Substitutions in a minibinder against a BadM/Rrf2 family transcriptional regulator

The target is a BadM/Rrf2 family transcriptional regulator from Ectothiorhodospiraceae.

Target sequence: MELTYYTDYALRVLLYAGAQGERRVPMREIARAYGISQDHLRKVVHRLARHGYLQTTQGRSGGLRLGCAPGAIRVGDVVRLMEDSLELIHCDRGPCPLCGHCSLKRALNGARDQFIQHLDGVTLEELLADPGTAQQLRRLSQDDPLPTSNG

Starting binder: GSRSERVRMILRMAKKYQKKYPNDPDVRYLIALVLKLRDEGDDESMFIPFRVLQNAVEDVERRAQ

Co-folded model of the target and the binder:
Amino acid sequence: MELTYYTDYALRVLLYAGAQGERRVPMREIARAYGISQDHLRKVVHRLARHGYLQTTQGRSGGLRLGCAPGAIRVGDVVRLMEDSLELIHCDRGPCPLCGHCSLKRALNGARDQFIQHLDGVTLEELLADPGTAQQLRRLSQDDPLPTSNG
Amino acid sequence: GSRSERVRMILRMAKKYQKKYPNDPDVRYLIALVLKLRDEGDDESMFIPFRVLQNAVEDVERRAQ
């Protein structure tokens, strides 16, 4: 099982923004820090903001920040949001009379539920509290790629 | 139908949270977002922001214990 780029980018944006506290972060800064296209990042940010994970502000002094405290952001919820479907089997309940009684489907759904249940116990706050993660996020935010923006 | 019942429950709970935590900035923001989506006629999109609101309330309550 592999999460999409969309989910990966969403979790990275949330980590970066969460590490900035009250500072609004320009989207360009995040795109540069992770080497992500601004078009892809815009789509991710739009979806996160629409659902309350980010607050965005337009304009010159605009940027983004978390829509709520990191302790309120559960990784499992973000995965559900960014993955269009977590169905492991495309069950057509109507046409197949055995679909509701399939032990393989029950086993796969059980495993998916355990995967998500584990992530429901993981908050953004816990991820940000990890010393290695905190160090890397601090390094990324301090390493503004460049004073070359003088031009 | 059941969609209308869920929307009504969401709105009732949001009013309850607003009364209980009127000055919490995260709760205020998330309530405003849920109501905005309702007004835009995007009822199905209310469910995820409402879950975020519930998590924010739960976090506030944990810190208050």
């Amino acid at each position: 099982m592999e999460l999409t780029y969309y989910t990966d980018y969403a979790l990275r944006v949330l980590l970066y923004a969460g590490a900035q506290g009250e500072r609004r972060v320009p989207m360009r800064e995040i795109a540069r820090a992770y080497g992500i296209s601004q078009d892809h990042l815009r789509k991710v940010v739009h979806r996160l903001a629409r659902h309350g994970y980010l607050q965005t502000t337009q304009g010159r002094s605009g940027g983004l920040r978390l829509g709520c405290a990191p302790g309120a952001i559960r990784v499992g919820d973000v995965v559900r949001l960014m993955e269009d479907s977590l169905e492991l089997i495309h069950c057509d309940r109507g046409p197949c009379p055995l679909c509701g009684h399939c032990s393989l489907k029950r086993a796969l759904n059980g495993a998916r539920d355990q995967f998500i249940q584990h992530l429901d116990g993981v908050t953004l706050e816990e991820l940000l509290a990890d010393p290695g993660t905190a160090q890397q996020l601090r390094r990324l935010s301090q390493d503004d790629p460049l004073p070359t923006s003088n031009g | 139908g059941s969609r209308s019942e869920r929307v009504r429950m969401i709105l009732r709970m949001a009013k309850k949270y607003q009364k209980k935590y009127p000055n919490d900035p995260d709760v205020r923001y998330l309530i405003a977002l849920v109501l905005k989506l309702r007004d835009e006629g995007d009822d199905e999109s209310m469910f995820i922001p409402f879950r975020v609101l519930q998590n924010a309330v739960e976090d506030v309550e944990r810190r208050a214990q």

Every structure and outcome here comes from computation, with nothing measured in a lab.

1. Val34Thr appears detrimental to predicted binding. The binder's Val34, in helix 2, has no consistent target contact, yet with threonine the complex cannot be modelled reliably. The contacts don't explain this, though a hydroxyl in place of a methyl may disturb the binder's own packing. The starting design remains the baseline.

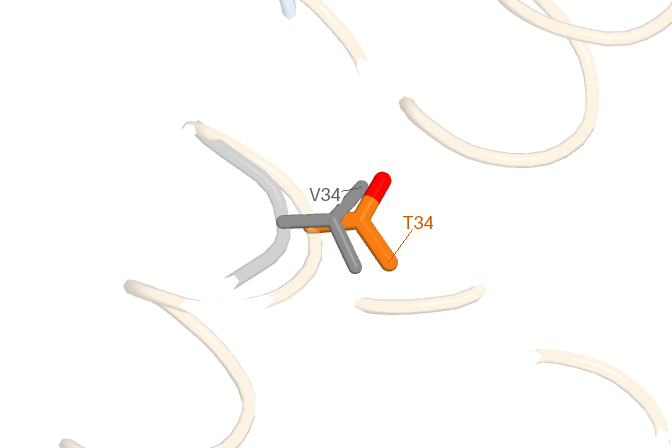
Val34Thr, with no target residue near enough to draw; close-ups show the old side chain in gray, the new one in orange and target residues in blue. In every panel, a dashed line is a polar contact in that particular model; the description keeps to bonds found in a majority of the models.

2. With Leu30Ile/Leu33Ile, predicted target binding is greatly enhanced. Both helix 2 positions keep their partners, 30 against the target's Gly52 and 33 against its His51, while the binder's Tyr29 gains a contact with Gly52. Isoleucine branches closer to the backbone than leucine, which may let the helix sit more snugly on this patch. This step cannot divide the credit, and the pair becomes the new baseline.

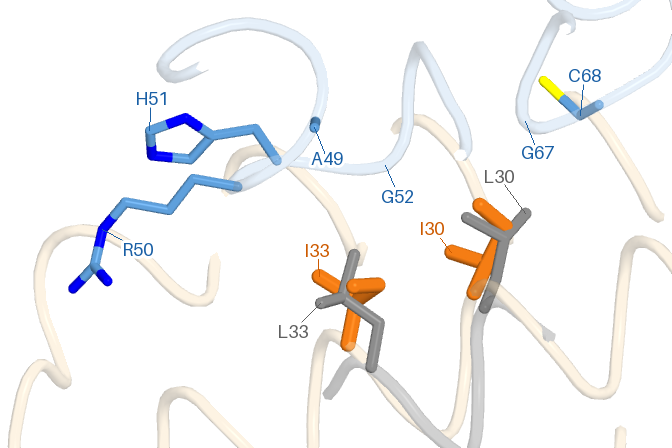
Leu30Ile/Leu33Ile beside target residues Ala49 to Gly52, Gly67 and Cys68.

3. Once Leu37Ile/Arg63Val is in the sequence, affinity is expected to be much lower. In the baseline, Leu37 of helix 2 rests against the target's Arg50, and Arg63 of helix 3 only grazes the target's Ala69. The variant has no dependable docking. Both new residues are beta-branched and less suited to a helix, but either could be responsible, and neither is kept.

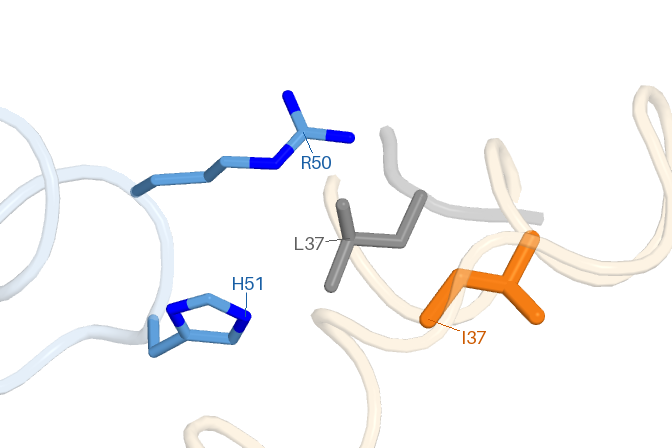
Leu37Ile, overlaid on the baseline pose, with the target's Arg50 and His51.

4. Tyr29Phe appears strongly detrimental to modelled binding. The binder's Tyr29, in helix 2, lies across the target's Gly52, Leu54, Gln55 and Gly67 and hydrogen bonds to the Leu54 backbone. Phenylalanine keeps the ring and removes only the hydroxyl, yet no clear binding mode survives. That suggests the hydrogen bond is what fixes the ring in place. Tyrosine stays.

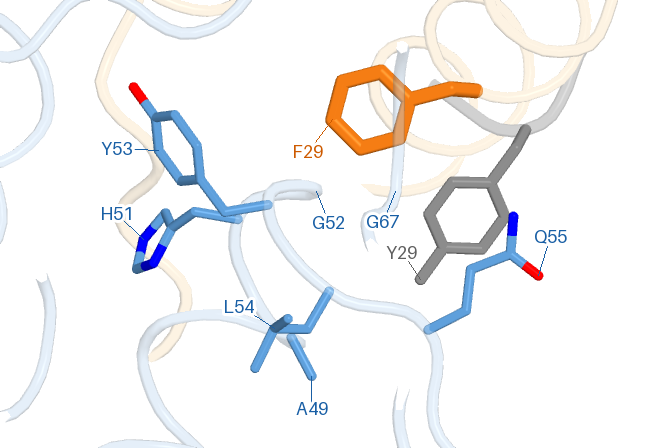
Tyr29Phe, overlaid on the baseline pose, with target residues including Gly52, Leu54, Gln55 and Gly67.

5. For the Asp26Trp mutant, computed target binding is sharply diminished. The binder's Asp26, early in helix 2, touches the target's Cys68 and hydrogen bonds to the backbone of Ala69. Tryptophan spreads over Gly67, Cys68 and Ala69, and the binder's Val52 also reaches Cys68, but the hydrogen bond is gone. The added surface seems a poor trade for a short polar anchor, so aspartate is retained.

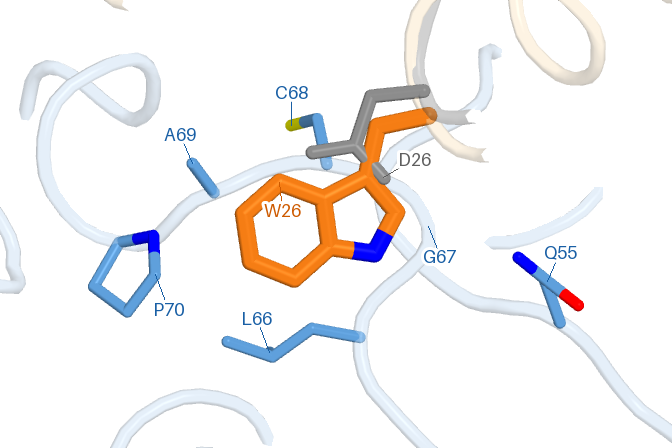
Asp26Trp beside the target's Gln55 and Leu66 to Pro70.

6. With Leu37His in the sequence, predicted affinity is essentially unchanged. Histidine lies against the target's Arg50 as leucine does, and adds a hydrogen bond to that residue's backbone. The position evidently tolerates a polar ring, and the new bond may just repay the cost of taking that ring out of water. The baseline keeps Leu37.

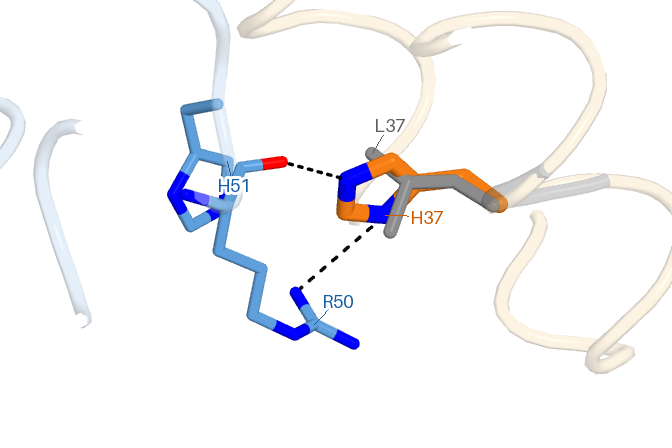
Leu37His with the target's Arg50 and His51.

7. Arg51His appears highly detrimental in the prediction. The binder's Arg51, in helix 3, leans on the target's Asp77 and forms a salt bridge with it, despite the like charge of the target's Arg80 nearby. With histidine, the binder finds no trustworthy placement. Being shorter and mostly neutral, histidine probably cannot replace the salt bridge, and any relief from repulsion does not compensate. Arg51 stays.

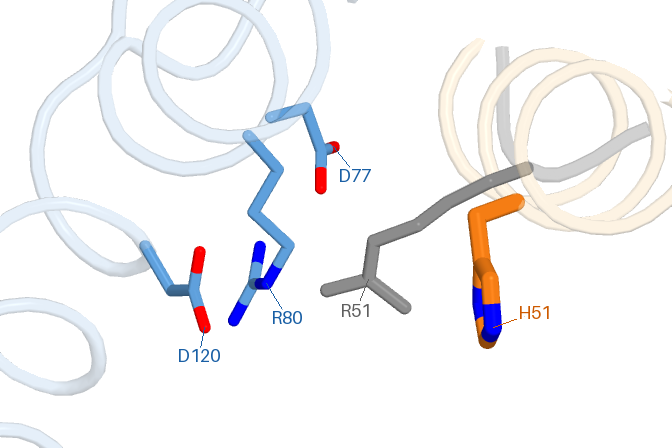
Arg51His, overlaid on the baseline pose, with the target's Asp77, Arg80 and Asp120.

8. In the Arg63Leu mutant, expected target binding is greatly diminished. The binder's Arg63 only brushes the target's Ala69, so the contacts offer little reason for the docking to become uncertain. Both variants that put a hydrophobic residue here fare badly, which may point to a role for the charge or for a polar surface near the binder's C-terminus. Arginine is kept.

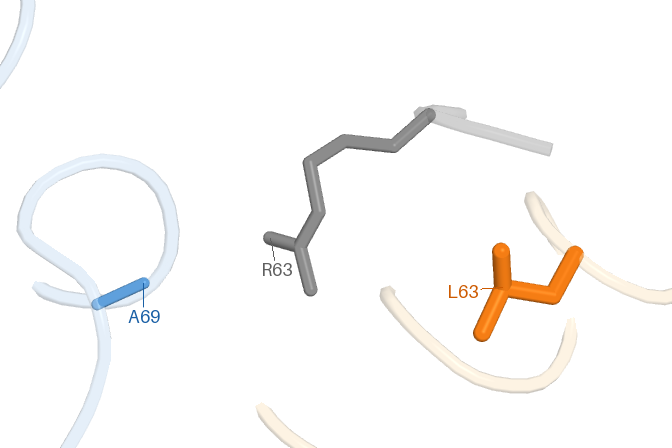
Arg63Leu, overlaid on the baseline pose, with the target's Ala69.

9. Once Ile33Thr is introduced, affinity is predicted to be far lower. The binder's Ile33 sits against the target's His51, and the threonine variant gives no reliable complex. Threonine is also beta-branched but is smaller and polar, so branching alone is not enough. This baseline seems to need nonpolar bulk at 33, and isoleucine remains.

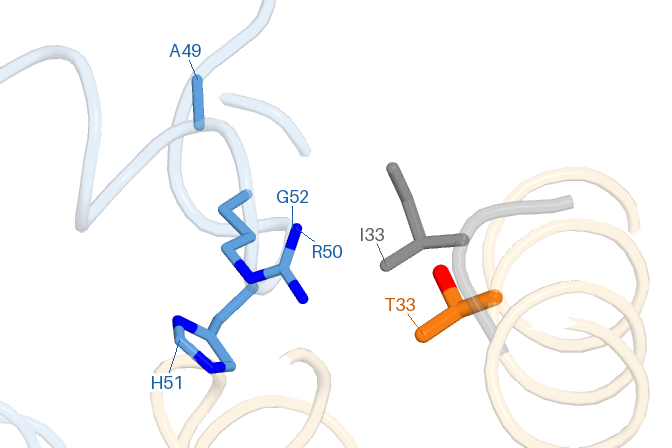
Ile33Thr, overlaid on the baseline pose, with the target's Ala49 to Gly52.

10. Asp59Tyr appears beneficial to predicted binding. The binder's Asp59, in helix 3, touches the target's Gly71 and Ala72 and sits near the like-charged Glu125. Tyrosine removes that charge and extends the contact to Ala69, plausibly because such small residues leave room for a ring to lie flat. The gain comes even though the binder's Arg62 loses its salt bridge to Glu125 and ends up near the target's Arg74. Tyr59 joins the baseline.

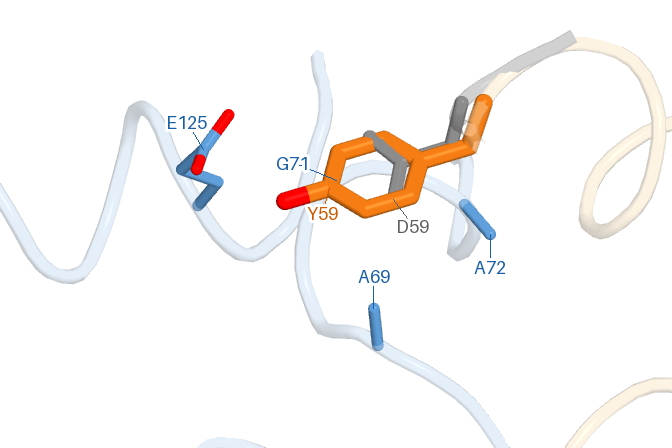
Asp59Tyr with the target's Ala69, Gly71, Ala72 and Glu125.

11. With Asp26Pro, modelled target binding is severely diminished. Aspartate touches the target's Cys68 and bonds to the Ala69 backbone, whereas the proline variant has no well-defined docking. Proline cannot make that side-chain hydrogen bond, and placed directly after the binder's Pro25 it may also strain the start of helix 2. It is discarded.

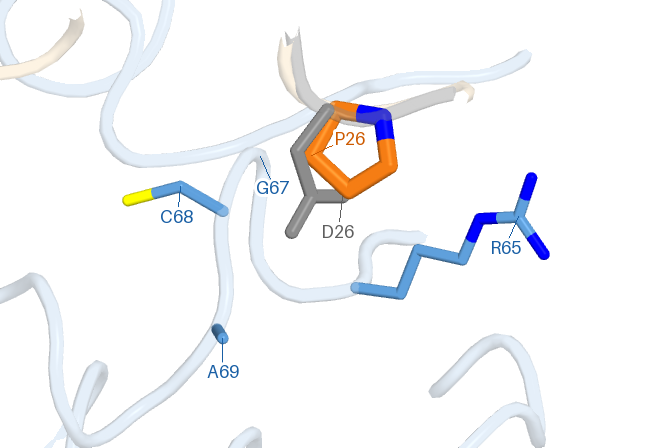
Asp26Pro with the target's Arg65, Gly67, Cys68 and Ala69.

12. With Leu37Ile alone in the sequence, computed affinity is much lower. Leucine's contact with the target's Arg50 gives way to an unresolved binding mode, so this substitution could have been enough to account for step 3. Since histidine is tolerated, shape looks more important than hydrophobicity: leucine and histidine both branch farther from the backbone than isoleucine. Leu37 stays.

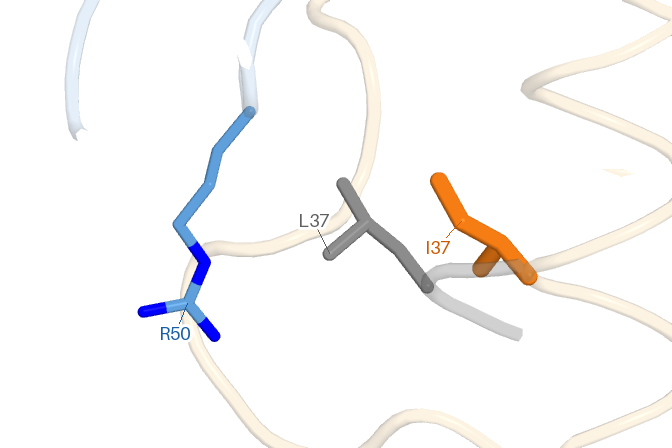
Leu37Ile with the target's Arg50.

13. Glu40Ile/Ile48Leu appears very detrimental to expected binding. In the baseline, Glu40 of helix 2 forms a salt bridge with the target's Arg50, and Ile48 of helix 3 nestles against the target's His51 and Leu81. The variant cannot be placed with any certainty. It removes a charge pair and reshapes a hydrophobic contact at once, so the cause is open. Neither substitution carries forward.

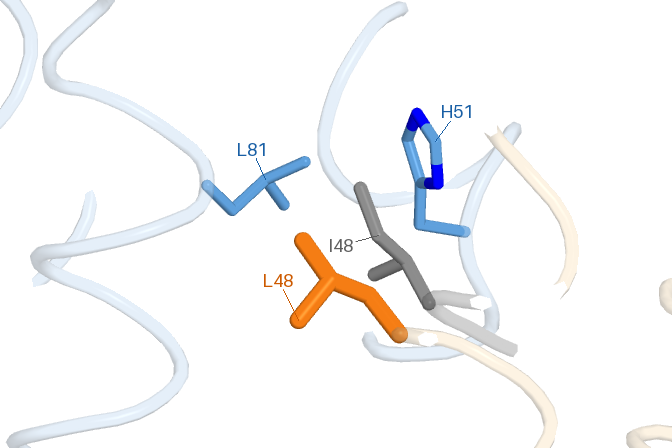
Ile48Leu with the target's His51 and Leu81.

14. For the Tyr59Glu mutant, predicted target binding is roughly preserved. Glutamate keeps the contact with the target's Gly71, loses Ala69 and Ala72, and puts a negative charge back near Glu125. Meanwhile the binder's Arg62 regains its salt bridge to Glu125 and is no longer close to Arg74, which may offset those losses. Charge removal is therefore unlikely to be the whole explanation for step 10; what tyrosine and glutamate share is a longer reach than aspartate. The baseline keeps Tyr59.

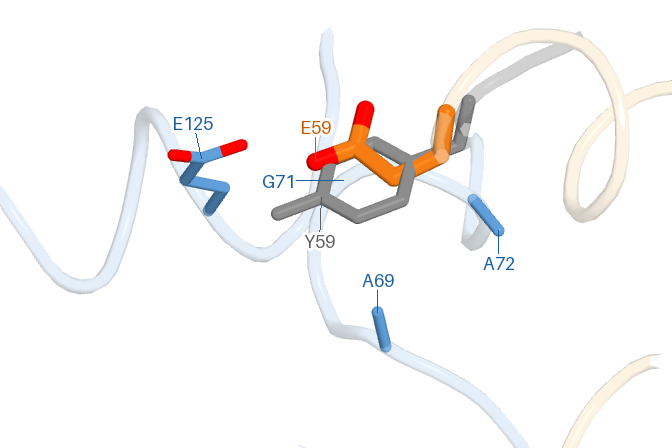
Tyr59Glu with the target's Ala69, Gly71, Ala72 and Glu125.

15. Once Ile33Leu is in place, affinity is expected to be far lower. Leucine touches the target's Arg50 as well as His51, but the binder's Tyr29 loses the Gly52 contact it gained in step 2. Because this undoes only half of that step, it shows that Ile33 matters in this baseline, perhaps by letting Tyr29 seat fully. It says nothing about Ile30 on its own. Isoleucine is retained.

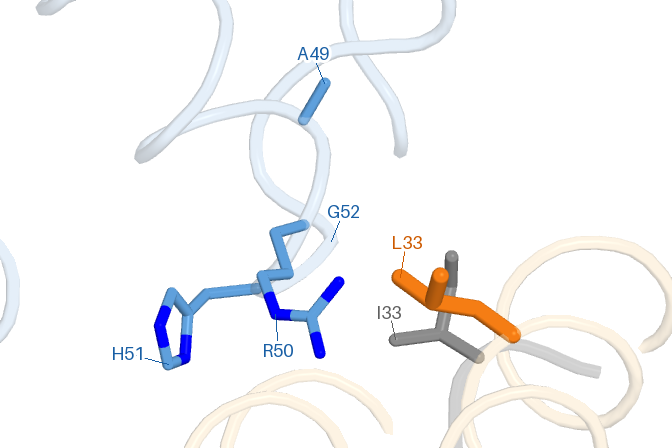
Ile33Leu with the target's Ala49, Arg50, His51 and Gly52.

16. Asp26Glu appears strongly detrimental to computed binding. The charge is the same and the side chain just one methylene longer, yet the model no longer settles on a binding mode. Together with tryptophan and proline, this suggests that the fit against the target's Cys68 and the bond to its Ala69 backbone require a polar group at aspartate's reach. Asp26 stays.

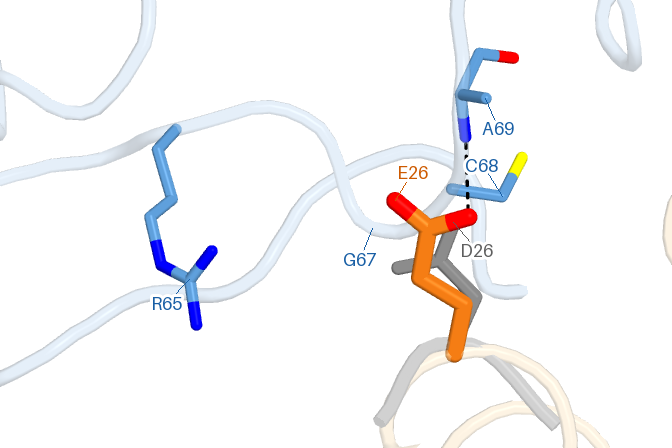
Asp26Glu with the target's Arg65, Gly67, Cys68 and Ala69.

17. With Leu37Phe/Asn55Phe, predicted target binding is greatly diminished. The binder's Leu37 lies against the target's Arg50, while Asn55, in helix 3, touches the target's Ala72 and hydrogen bonds to Asp77. No convincing complex emerges with the two rings. Phenylalanine cannot supply the bond to Asp77, and either ring could crowd the interface, but the effects cannot be separated. Both are dropped.

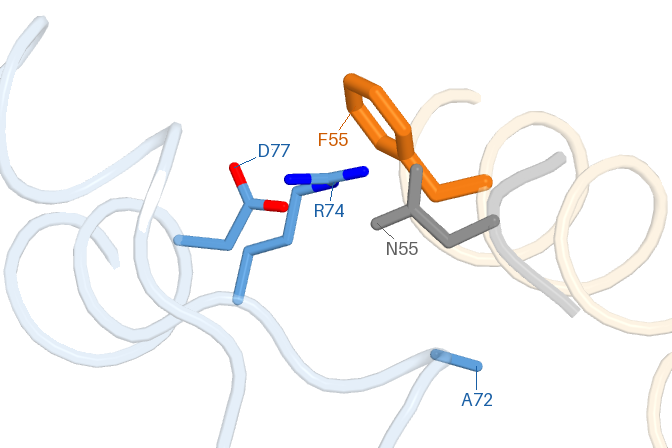
Asn55Phe, overlaid on the baseline pose, with the target's Ala72, Arg74 and Asp77.

18. Once Pro49Thr is in the sequence, modelled affinity is higher. Threonine, in helix 3, touches the target's His51 just as proline does, and the differences lie elsewhere. The binder's Ile30 moves from the target's Gly52 to Cys68, and its Arg62 gains a hydrogen bond to the Gly71 backbone. Its Ile33 and Asn55 lose their close contacts with His51 and Ala72, respectively. Threonine restores a backbone NH, which may relax the helix and let the binder settle a little differently. This becomes the baseline.

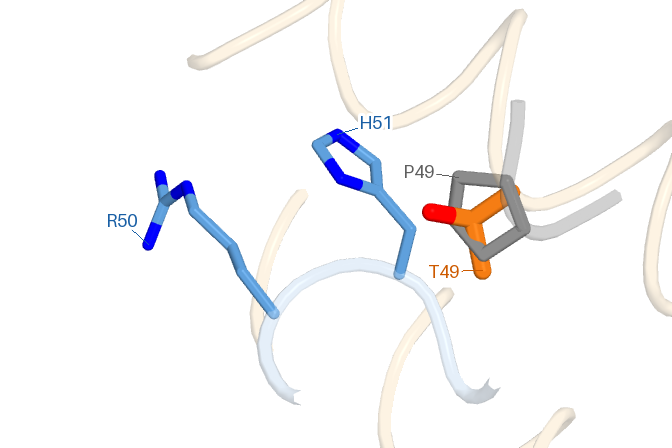
Pro49Thr with the target's Arg50 and His51.

19. Ile33Leu now appears inconsequential for predicted binding. On this baseline, both isoleucine and leucine only skim the target's Ala49 to Gly52. The substitution that costs so much in step 15 makes little difference here, presumably because position 33 is less engaged after Pro49Thr. A preference seen in one background need not hold in the next. Ile33 is kept.

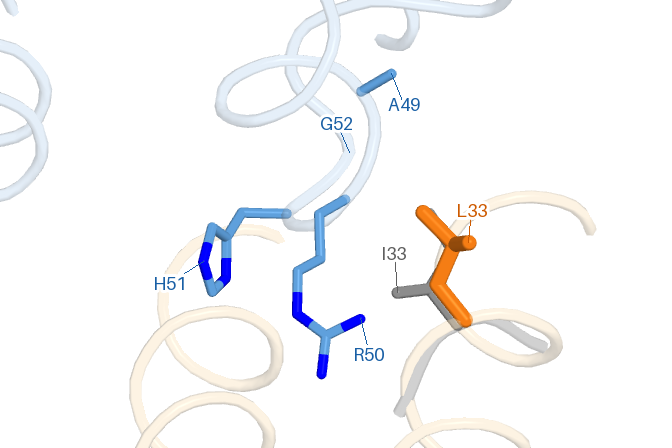
Ile33Leu beside the target's Ala49 to Gly52.

The best design overall is the one from step 18, carrying Leu30Ile/Leu33Ile/Pro49Thr/Asp59Tyr. It is predicted to bind far better than the starting design, with a confidently modelled interface.

Final binder: GSRSERVRMILRMAKKYQKKYPNDPDVRYIIAIVLKLRDEGDDESMFITFRVLQNAVEYVERRAQ

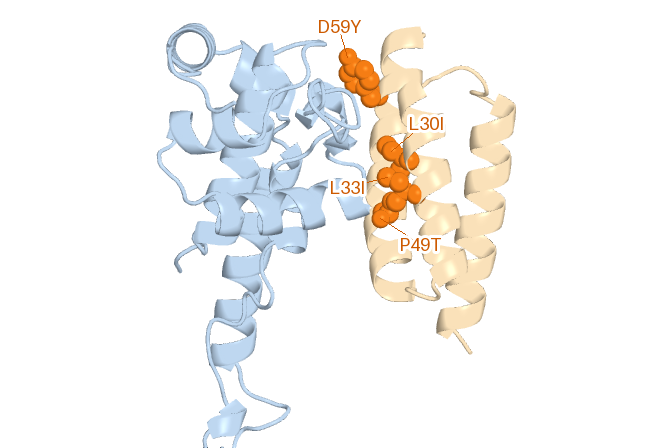
The final complex, with the target in pale blue, the binder in pale orange and side chains that differ from the start as orange spheres.

For this target, the predictions favor two binder helices held by well-placed polar anchors. On helix 2, Asp26 and Tyr29 hydrogen bond to the target's backbone at Ala69 and Leu54, and even the closest substitutes fare badly. On helix 3, Arg51 pairs with the target's Asp77. The model also has the binder's Asn55 bonding to Asp77 and its Glu40 and Asp42 pairing with the target's Arg50, though none of these three is tested alone.

Between the anchors, the predictions favor close-fitting nonpolar side chains: the binder's Ile30 by the target's Cys68, and its Ile48 and Val52 against the target's His51, Leu81 and Tyr53, again without individual tests. Position 37 takes leucine or histidine, 49 does better with threonine than proline, and 59 prefers the longer tyrosine or glutamate to aspartate. Isoleucine is the safer choice at 33, although leucine matches it once Thr49 is present.

The changes to avoid in the binder are those that remove or lengthen an anchor, along with isoleucine at 37, threonine at 33 or 34, and leucine at 63. Positions 34 and 63 are a caution that a residue with little or no target contact can still matter to the predicted complex.